# Antibody variants against a putative ester cyclase

The target is a putative ester cyclase from the Terrabacteria group, possibly one domain of it: MSEELKAAAARMPTEVFNQGRLEVIDEVVHPDFVDHGTPWEGISNDREGLKAMVGAIRRAFPDLENTVNHVVAEGDLVAQHVTTRGTMLGELAGMPPTGKQATWDAMHLVRFRDGQIAEHWVVVDQLGMFQQLGFVQMSGQPQPA

The starting antibody Fv has heavy (HC) and light (LC) chains, each numbered sequentially: VH: QVQLQESGPGLVKPSETLSLTCTVSGFSITLFALHWVRQAPGKGLEWLGVINPTGTTYYNTPFTSRLTISVDTSKNQFSLKLSSVTAADTAVYYCARRHPFLEPHWGQGTLVTVSS VL: EIVLTQSPDFQSVTPKEKVTITCRASQSVSDFLHWYQQKPDQSPKLLIKHASELESGIPSRFSGSGSGTDFTLTINSLEAEDAATYYCQQSGGEDWTFGQGTKLEIK

Modelled complex:
Amino acid sequence: MSEELKAAAARMPTEVFNQGRLEVIDEVVHPDFVDHGTPWEGISNDREGLKAMVGAIRRAFPDLENTVNHVVAEGDLVAQHVTTRGTMLGELAGMPPTGKQATWDAMHLVRFRDGQIAEHWVVVDQLGMFQQLGFVQMSGQPQPA
Amino acid sequence: QVQLQESGPGLVKPSETLSLTCTVSGFSITLFALHWVRQAPGKGLEWLGVINPTGTTYYNTPFTSRLTISVDTSKNQFSLKLSSVTAADTAVYYCARRHPFLEPHWGQGTLVTVSS
Amino acid sequence: EIVLTQSPDFQSVTPKEKVTITCRASQSVSDFLHWYQQKPDQSPKLLIKHASELESGIPSRFSGSGSGTDFTLTINSLEAEDAATYYCQQSGGEDWTFGQGTKLEIK
């Protein structure tokens, strides 16, 4: 039971994000899906919004690769610790590509209903990602030459 | 309800600094990439640069020594300064909002003429 | 700098006809190629983003195709209101650029 839920959850970072298989969303994500962690205004919090967000991220980072580090399950909940690596070779958030590589961690929590992902929460090291991309410089860090 | 409006002097003397302000309403400038684009009379569009929500700027390479884009979040405004202008800088100047999922919005544009 | 070259520069067209405008990039921009329409004394209006994605509110007679260096904007069954100048714009490089424009007029 929990191993089946862990396997289903892992298809998102691997098959959907790494491989770009957006049709997998229709297989593993519930029709009534709600994304509680929607990061950008203008994107819906349903399955179509999820597809749009995956598309935007993969377009900005065409070499994107997720690594699933840890997976835990309890009841109908699965949490995944994911490290993402990519090079910003496309427009992101209305900004030109920087050509810089970034590595960032996220914690994803999903709730299953009827064997499909029905809810999603995420916490992303967004500051670390932005710093590596050159969008932000924190005090005490060397300035790029 | 989203609106962007350029304002500033319509006439600037050669060698001086062209200075424009874009006043926005219906959205917070801290959530969007904000761009300046210009169009010389009878010519095509030319991208000048962008400022992101965290204040980082990227300028089109020919303008890096002359262009400054800045933001004043308390006034919901962002601005353009172009130093050492010549007649070649005569153009309609547009400010614009760009977002990955929301439709872009452009100001109406303002003509700036560089003339003695 | 990535140069975008549009073809043709100008075209006089009959209503209801199919119109094709091309944009060639001097180096690959992947799918970061966008199409704008500009009518006299107006700001540009986005029609197509990412080569082929129709912007909300834009009529379905507009379509886009291409990837890499060669892109096409198509207007199926041209209408009188489509008389305008069309620009391609790339966001795949660090310096964004526009094509020189294509002016369409109605016969």

All structures and outcomes here come from calculation, and none from experiment.

## HC Thr54 to Phe

HC Thr54 touches target Val136 and hydrogen-bonds to the backbone of target Phe135. What does Phe do here?

Prediction: Computed binding goes up, and this design becomes the reference. The ring gives up the hydrogen bond but reaches target Phe130 as well as Val136, probably burying more hydrophobic surface.

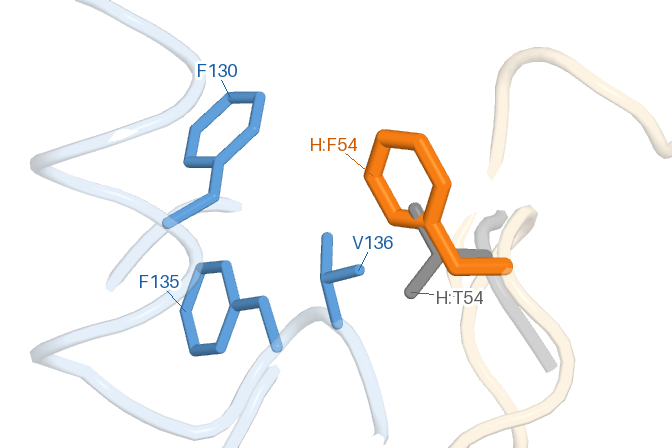
HC Thr54 (gray) to Phe (orange), with target Phe130, Phe135 and Val136 in blue. Here and below, any dashes link polar atoms that lie close in one sampled model; the description keeps to bonds found in a majority of the models.

## HC Leu102 to Gln, LC Gly93 to Tyr

HC Leu102 lies against target Glu41 and Gly42, while LC Gly93 grazes target Pro96 and Pro97. How do Gln and Tyr fare?

Prediction: The pair falls far behind the reference. The model cannot place it reliably, so no contacts explain the drop.

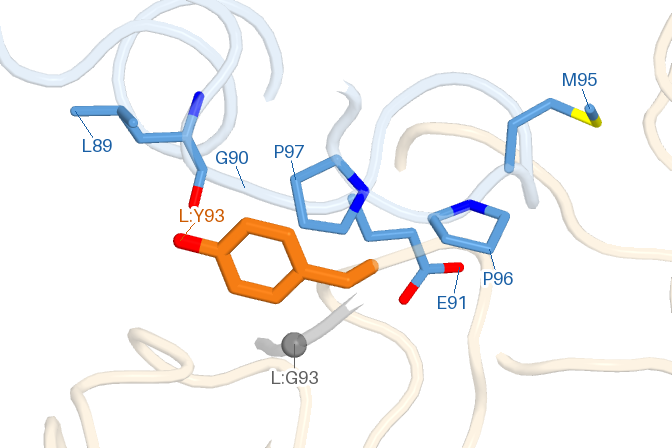
LC Gly93 to Tyr, overlaid on the reference pose near target Pro96 and Pro97.

## LC Phe32 to Glu

LC Phe32 meets target Arg59, Gly90 and Glu91. What if it becomes Glu?

Prediction: Computed binding holds about level, and the reference stays. Glu still touches target Arg59 and hydrogen-bonds to the backbone of target Glu91, whose nearby negative charge may cancel any gain.

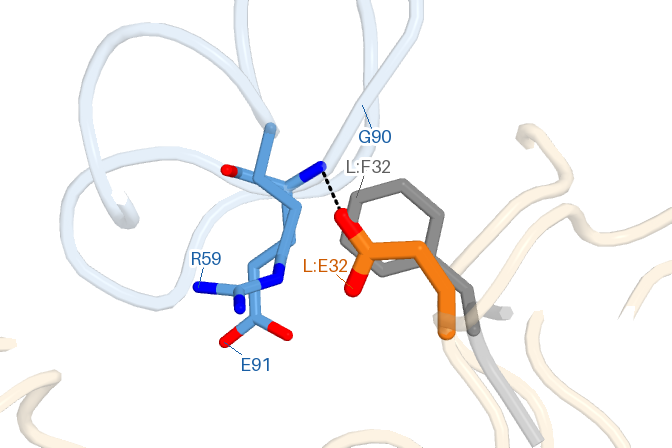
LC Phe32 to Glu, with target Arg59, Gly90 and Glu91.

## HC Phe54 to Met, HC Phe101 to Tyr

HC Phe54 touches target Phe130 and Val136; HC Phe101 nestles among target Trp40, Gly42, Ile43, Ala52 and Ala56. What follows from Met and Tyr?

Prediction: The calculation disfavors them. Met trades target Phe130 for Phe135, while Tyr loses target Gly42 and hydrogen-bonds to the backbone of target Ala52. Either change may loosen the fit.

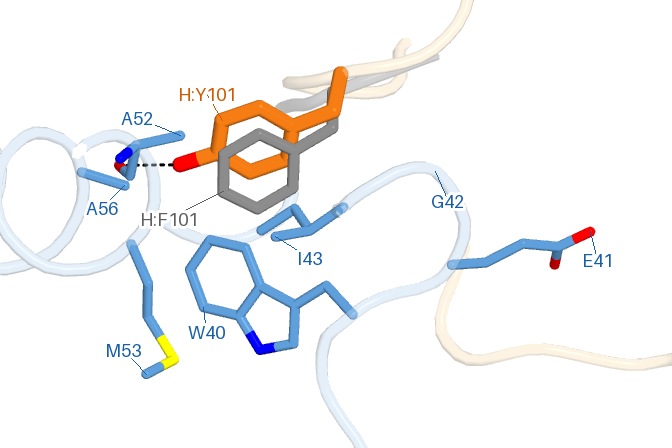
HC Phe101 to Tyr, with target Trp40, Ile43, Ala52 and Ala56.

## HC Phe54 to Ser, HC Thr57 to Phe

HC Phe54 covers target Phe130 and Val136, whereas HC Thr57 has no lasting contact. What if they become Ser and Phe?

Prediction: This design is far less likely to bind, by the model, and its placement is uncertain. Losing the ring at HC 54 is a plausible cause, but the other change may contribute.

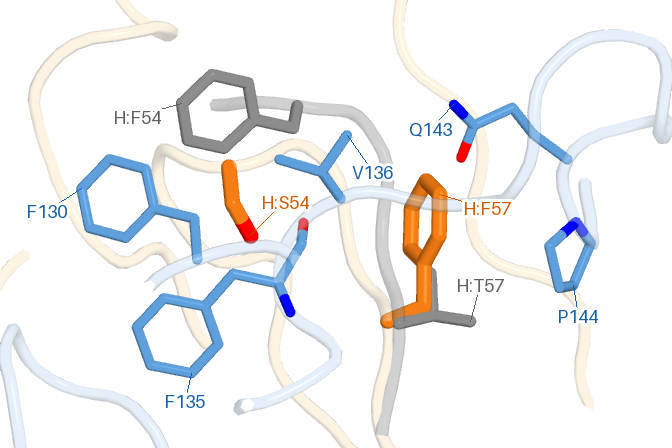
HC Phe54 to Ser and Thr57 to Phe, overlaid on the reference pose near target Phe130, Phe135 and Val136.

## HC Leu31 to Lys, HC Tyr58 to Phe

HC Leu31 makes no consistent contact, and HC Tyr58 rests on target Met95 and Thr98. How do Lys and Phe compare?

Prediction: Together they come out ahead, and both enter the reference. Lys finds no stable partner, Phe adds target Phe135, and HC Ala33 touches target Met95 again. Closer hydrophobic packing may help, though neither change is tested alone.

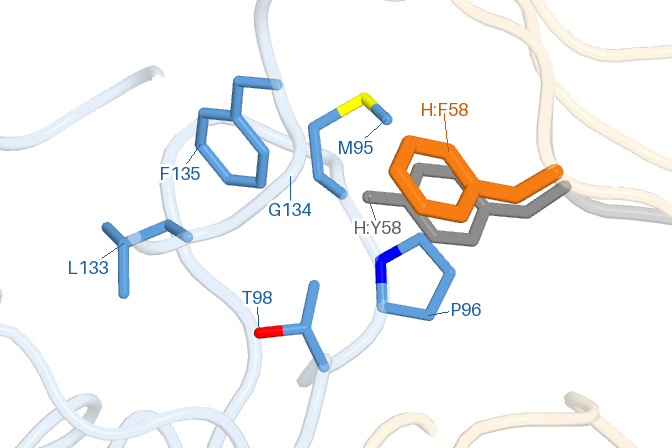
HC Tyr58 to Phe, with target Met95, Thr98 and Phe135.

## HC His35 to Tyr, HC Phe54 to Ile

HC His35 hydrogen-bonds to the backbone of target Gly94, and HC Phe54 now touches target Phe130, Phe135 and Val136. What do Tyr and Ile bring?

Prediction: Computed binding goes down. Both keep those partners, so the cost may lie elsewhere: HC Asn52 loses a hydrogen bond to target Phe135, HC Ala33 leaves target Met95, and HC Phe101 leaves target Gly42.

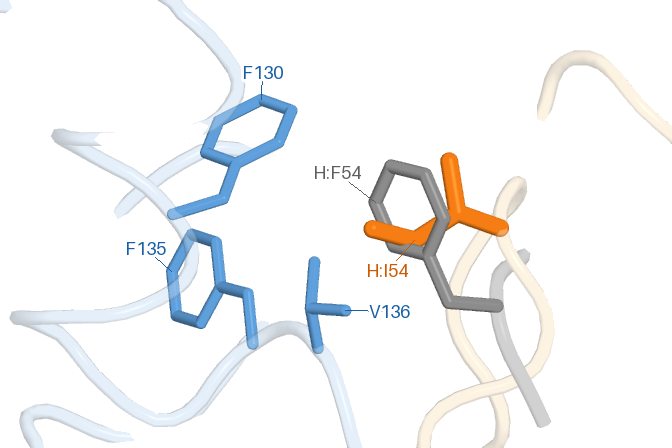
HC Phe54 to Ile, with target Phe130, Phe135 and Val136.

## LC Phe32 to Tyr, LC His50 to Phe

Both residues touch target Arg59, and LC Phe32 also meets target Gly90 and Glu91. What happens with Tyr and Phe?

Prediction: The pair is expected to diminish binding. Both still touch target Arg59, with Tyr hydrogen-bonding to its backbone. Tyr also exchanges target Glu91 for Leu89, possibly a poorer seat on this loop.

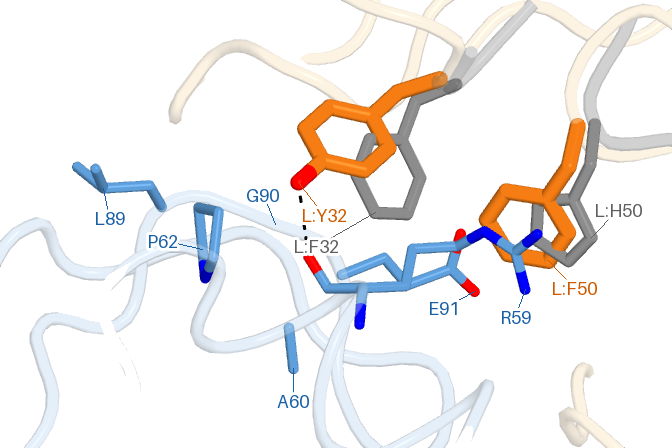
LC Phe32 to Tyr and His50 to Phe, with target Arg59, Leu89, Gly90 and Glu91.

## HC Pro100 to Tyr, LC His50 to Gln

HC Pro100 contacts target Trp40 and Ala93, and LC His50 leans on target Arg59. How does the model judge Tyr and Gln?

Prediction: They roughly tie with the reference, which stays. Tyr swaps the proline's contacts for a hydrogen bond to target Arg59, which Gln only brushes. Gains and losses may balance.

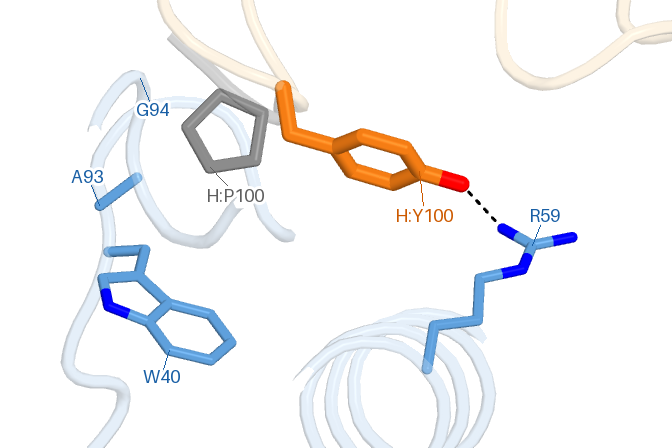
HC Pro100 to Tyr, with target Trp40, Arg59 and Ala93.

## LC His50 to Tyr

What if Tyr replaces LC His50 against target Arg59?

Prediction: Computed binding hardly moves, so His remains. Tyr makes the same contact, suggesting that either ring serves.

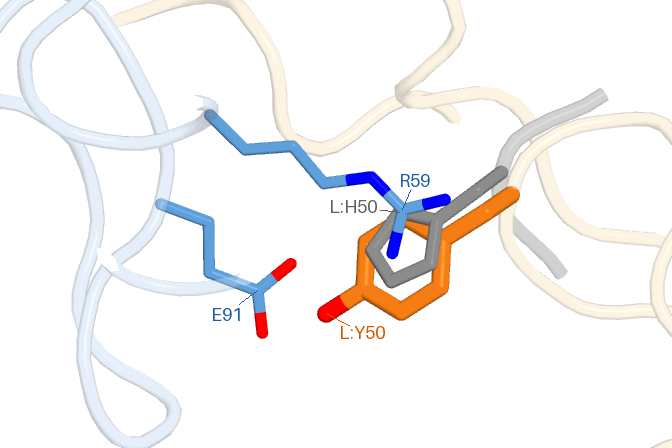
LC His50 to Tyr, with target Arg59 and Glu91.

## HC Phe58 to Val

HC Phe58 spans target Met95, Thr98 and Phe135. How does the smaller Val fare?

Prediction: The calculation has no clear preference, and Phe stays. Val touches target Pro96 instead, so an aromatic ring seems optional here.

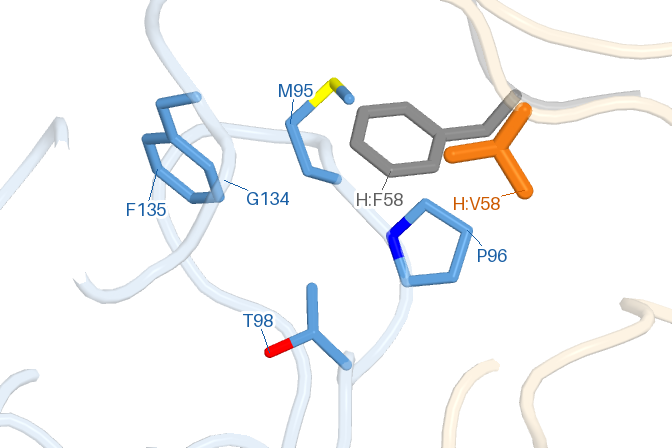
HC Phe58 to Val, with target Met95, Pro96, Thr98 and Phe135.

## HC Thr56 to Tyr, HC Phe101 to Tyr

HC Thr56 touches target Phe135 and hydrogen-bonds to its backbone; HC Phe101 fills the pocket around target Trp40 and Ala52. What if both become Tyr?

Prediction: The design comes out behind. HC Tyr56 loses the hydrogen bond, while HC Tyr101 bonds to the backbone of target Ala52 but leaves target Gly42 and Ala56. A hydroxyl may suit this largely nonpolar pocket poorly, though it is never tested alone.

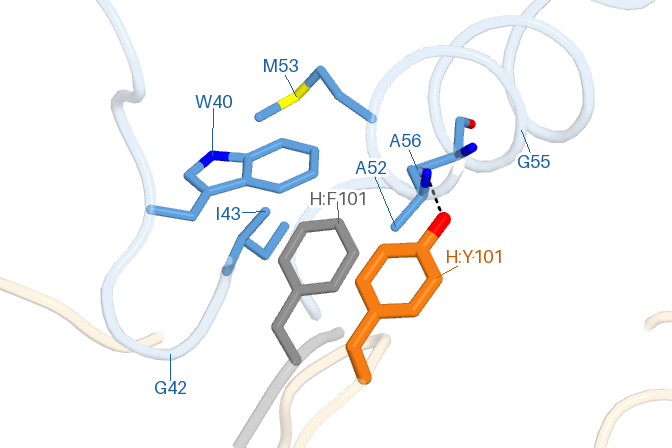
HC Phe101 to Tyr, with target Trp40, Gly42, Ala52 and Ala56.

## HC Arg98 to Tyr, LC Trp96 to Arg

HC Arg98 forms a salt bridge with target Glu91 and touches target Gly94. LC Trp96 covers both, plus target Met95 and Pro96. What do Tyr and Arg do?

Prediction: They make binding less likely, by the model. LC Arg96 takes over the salt bridge, but HC Tyr98 has no steady partner, and HC Trp47 and Val50 lose target Pro96. Charge pairing apparently cannot replace the lost packing.

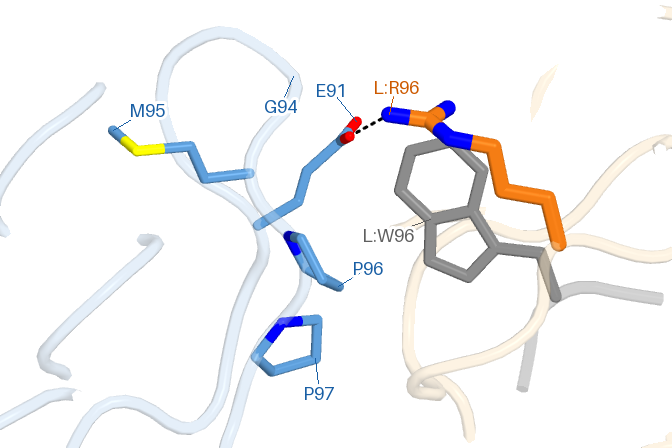
LC Trp96 to Arg, with target Glu91, Gly94, Met95 and Pro96.

## HC Pro100 to Glu, LC Phe32 to Glu

HC Pro100 touches target Trp40 and Ala93; LC Phe32 meets target Arg59, Gly90 and Glu91. What if both become Glu?

Prediction: The calculation favors the pair, which joins the reference. HC Glu100 lies against target Leu92 and Ala93, hydrogen-bonding to the latter's backbone. LC Glu32 bonds to the backbone of target Glu91 despite their like charges. That change alone is neutral in an earlier reference, so HC Glu100 or the combination probably supplies the gain.

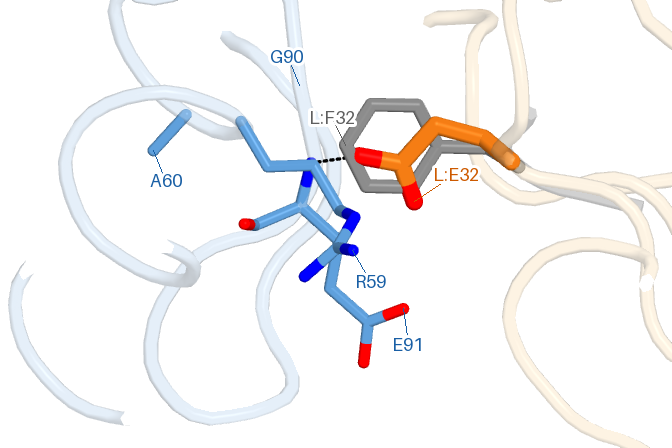
LC Phe32 to Glu, with target Arg59, Ala60, Gly90 and Glu91.

## LC Asp31 to Ser

LC Asp31 forms a salt bridge with target Arg59. What happens with Ser?

Prediction: Computed binding is essentially unchanged, and Asp stays. Ser only skims target Arg59, and LC Glu32 loses its hydrogen bond. A new one from LC His50 to that arginine may compensate.

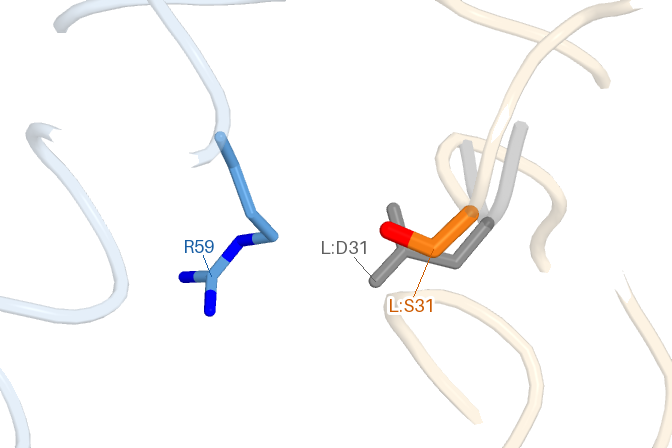
LC Asp31 to Ser, with target Arg59.

## LC Gly92 to Val, LC Trp96 to Arg

LC Gly92 grazes target Leu89 and Pro97, while LC Trp96 covers target Glu91, Gly94, Met95 and Pro96. How do Val and Arg fare?

Prediction: Computed binding drops sharply. Val remains at the fringe, and Arg pairs with target Glu91 and touches target Pro96 but loses target Gly94 and Met95. HC Ala33, Trp47 and Val50 also lose contacts on this loop. The missing Trp is a likely cause, although Val could strain the antibody's backbone.

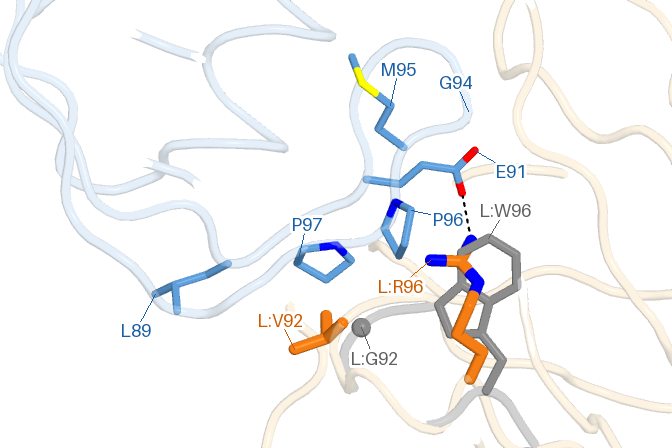
LC Trp96 to Arg and Gly92 to Val, with target Leu89, Glu91, Met95 and Pro96.

## What does this target want from a binder?

The best design, far ahead of the start in the prediction, carries HC Leu31 to Lys, HC Thr54 to Phe, HC Tyr58 to Phe, HC Pro100 to Glu and LC Phe32 to Glu: VH: QVQLQESGPGLVKPSETLSLTCTVSGFSITKFALHWVRQAPGKGLEWLGVINPFGTTFYNTPFTSRLTISVDTSKNQFSLKLSSVTAADTAVYYCARRHEFLEPHWGQGTLVTVSS VL: EIVLTQSPDFQSVTPKEKVTITCRASQSVSDELHWYQQKPDQSPKLLIKHASELESGIPSRFSGSGSGTDFTLTINSLEAEDAATYYCQQSGGEDWTFGQGTKLEIK

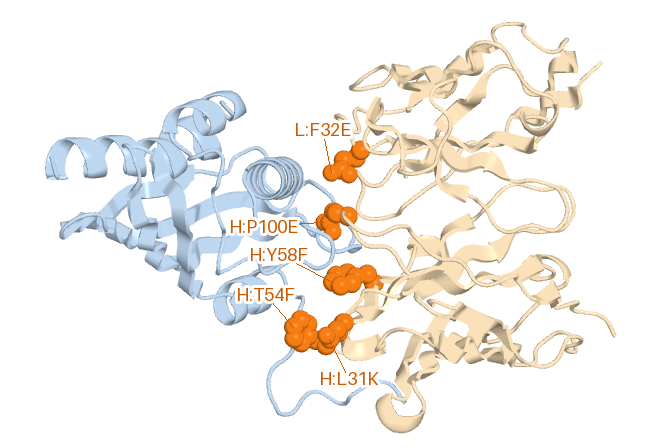
The final complex, with the target pale blue, the antibody pale orange and changed side chains as orange spheres.

The predictions favor a close grip on the target loop from Glu91 to Pro96. LC Trp96 and HC Ala33, Trp47 and Val50 supply nonpolar surface, HC His35 and Glu100 hydrogen-bond to its backbone, and HC Arg98 pairs with target Glu91. On the neighboring hydrophobic patches, they favor Phe at HC 54, against target Phe130 and Val136, and probably Phe at HC 101, beside target Trp40.

There is more freedom at HC 58, which accepts Phe or Val, and around target Arg59, where LC 50 accepts His or Tyr and LC 31 accepts Asp or Ser. The calculation disfavors designs with Arg at LC 96, Tyr at HC 101 or a nonaromatic residue in place of HC Phe54, although these warnings rest largely on paired changes.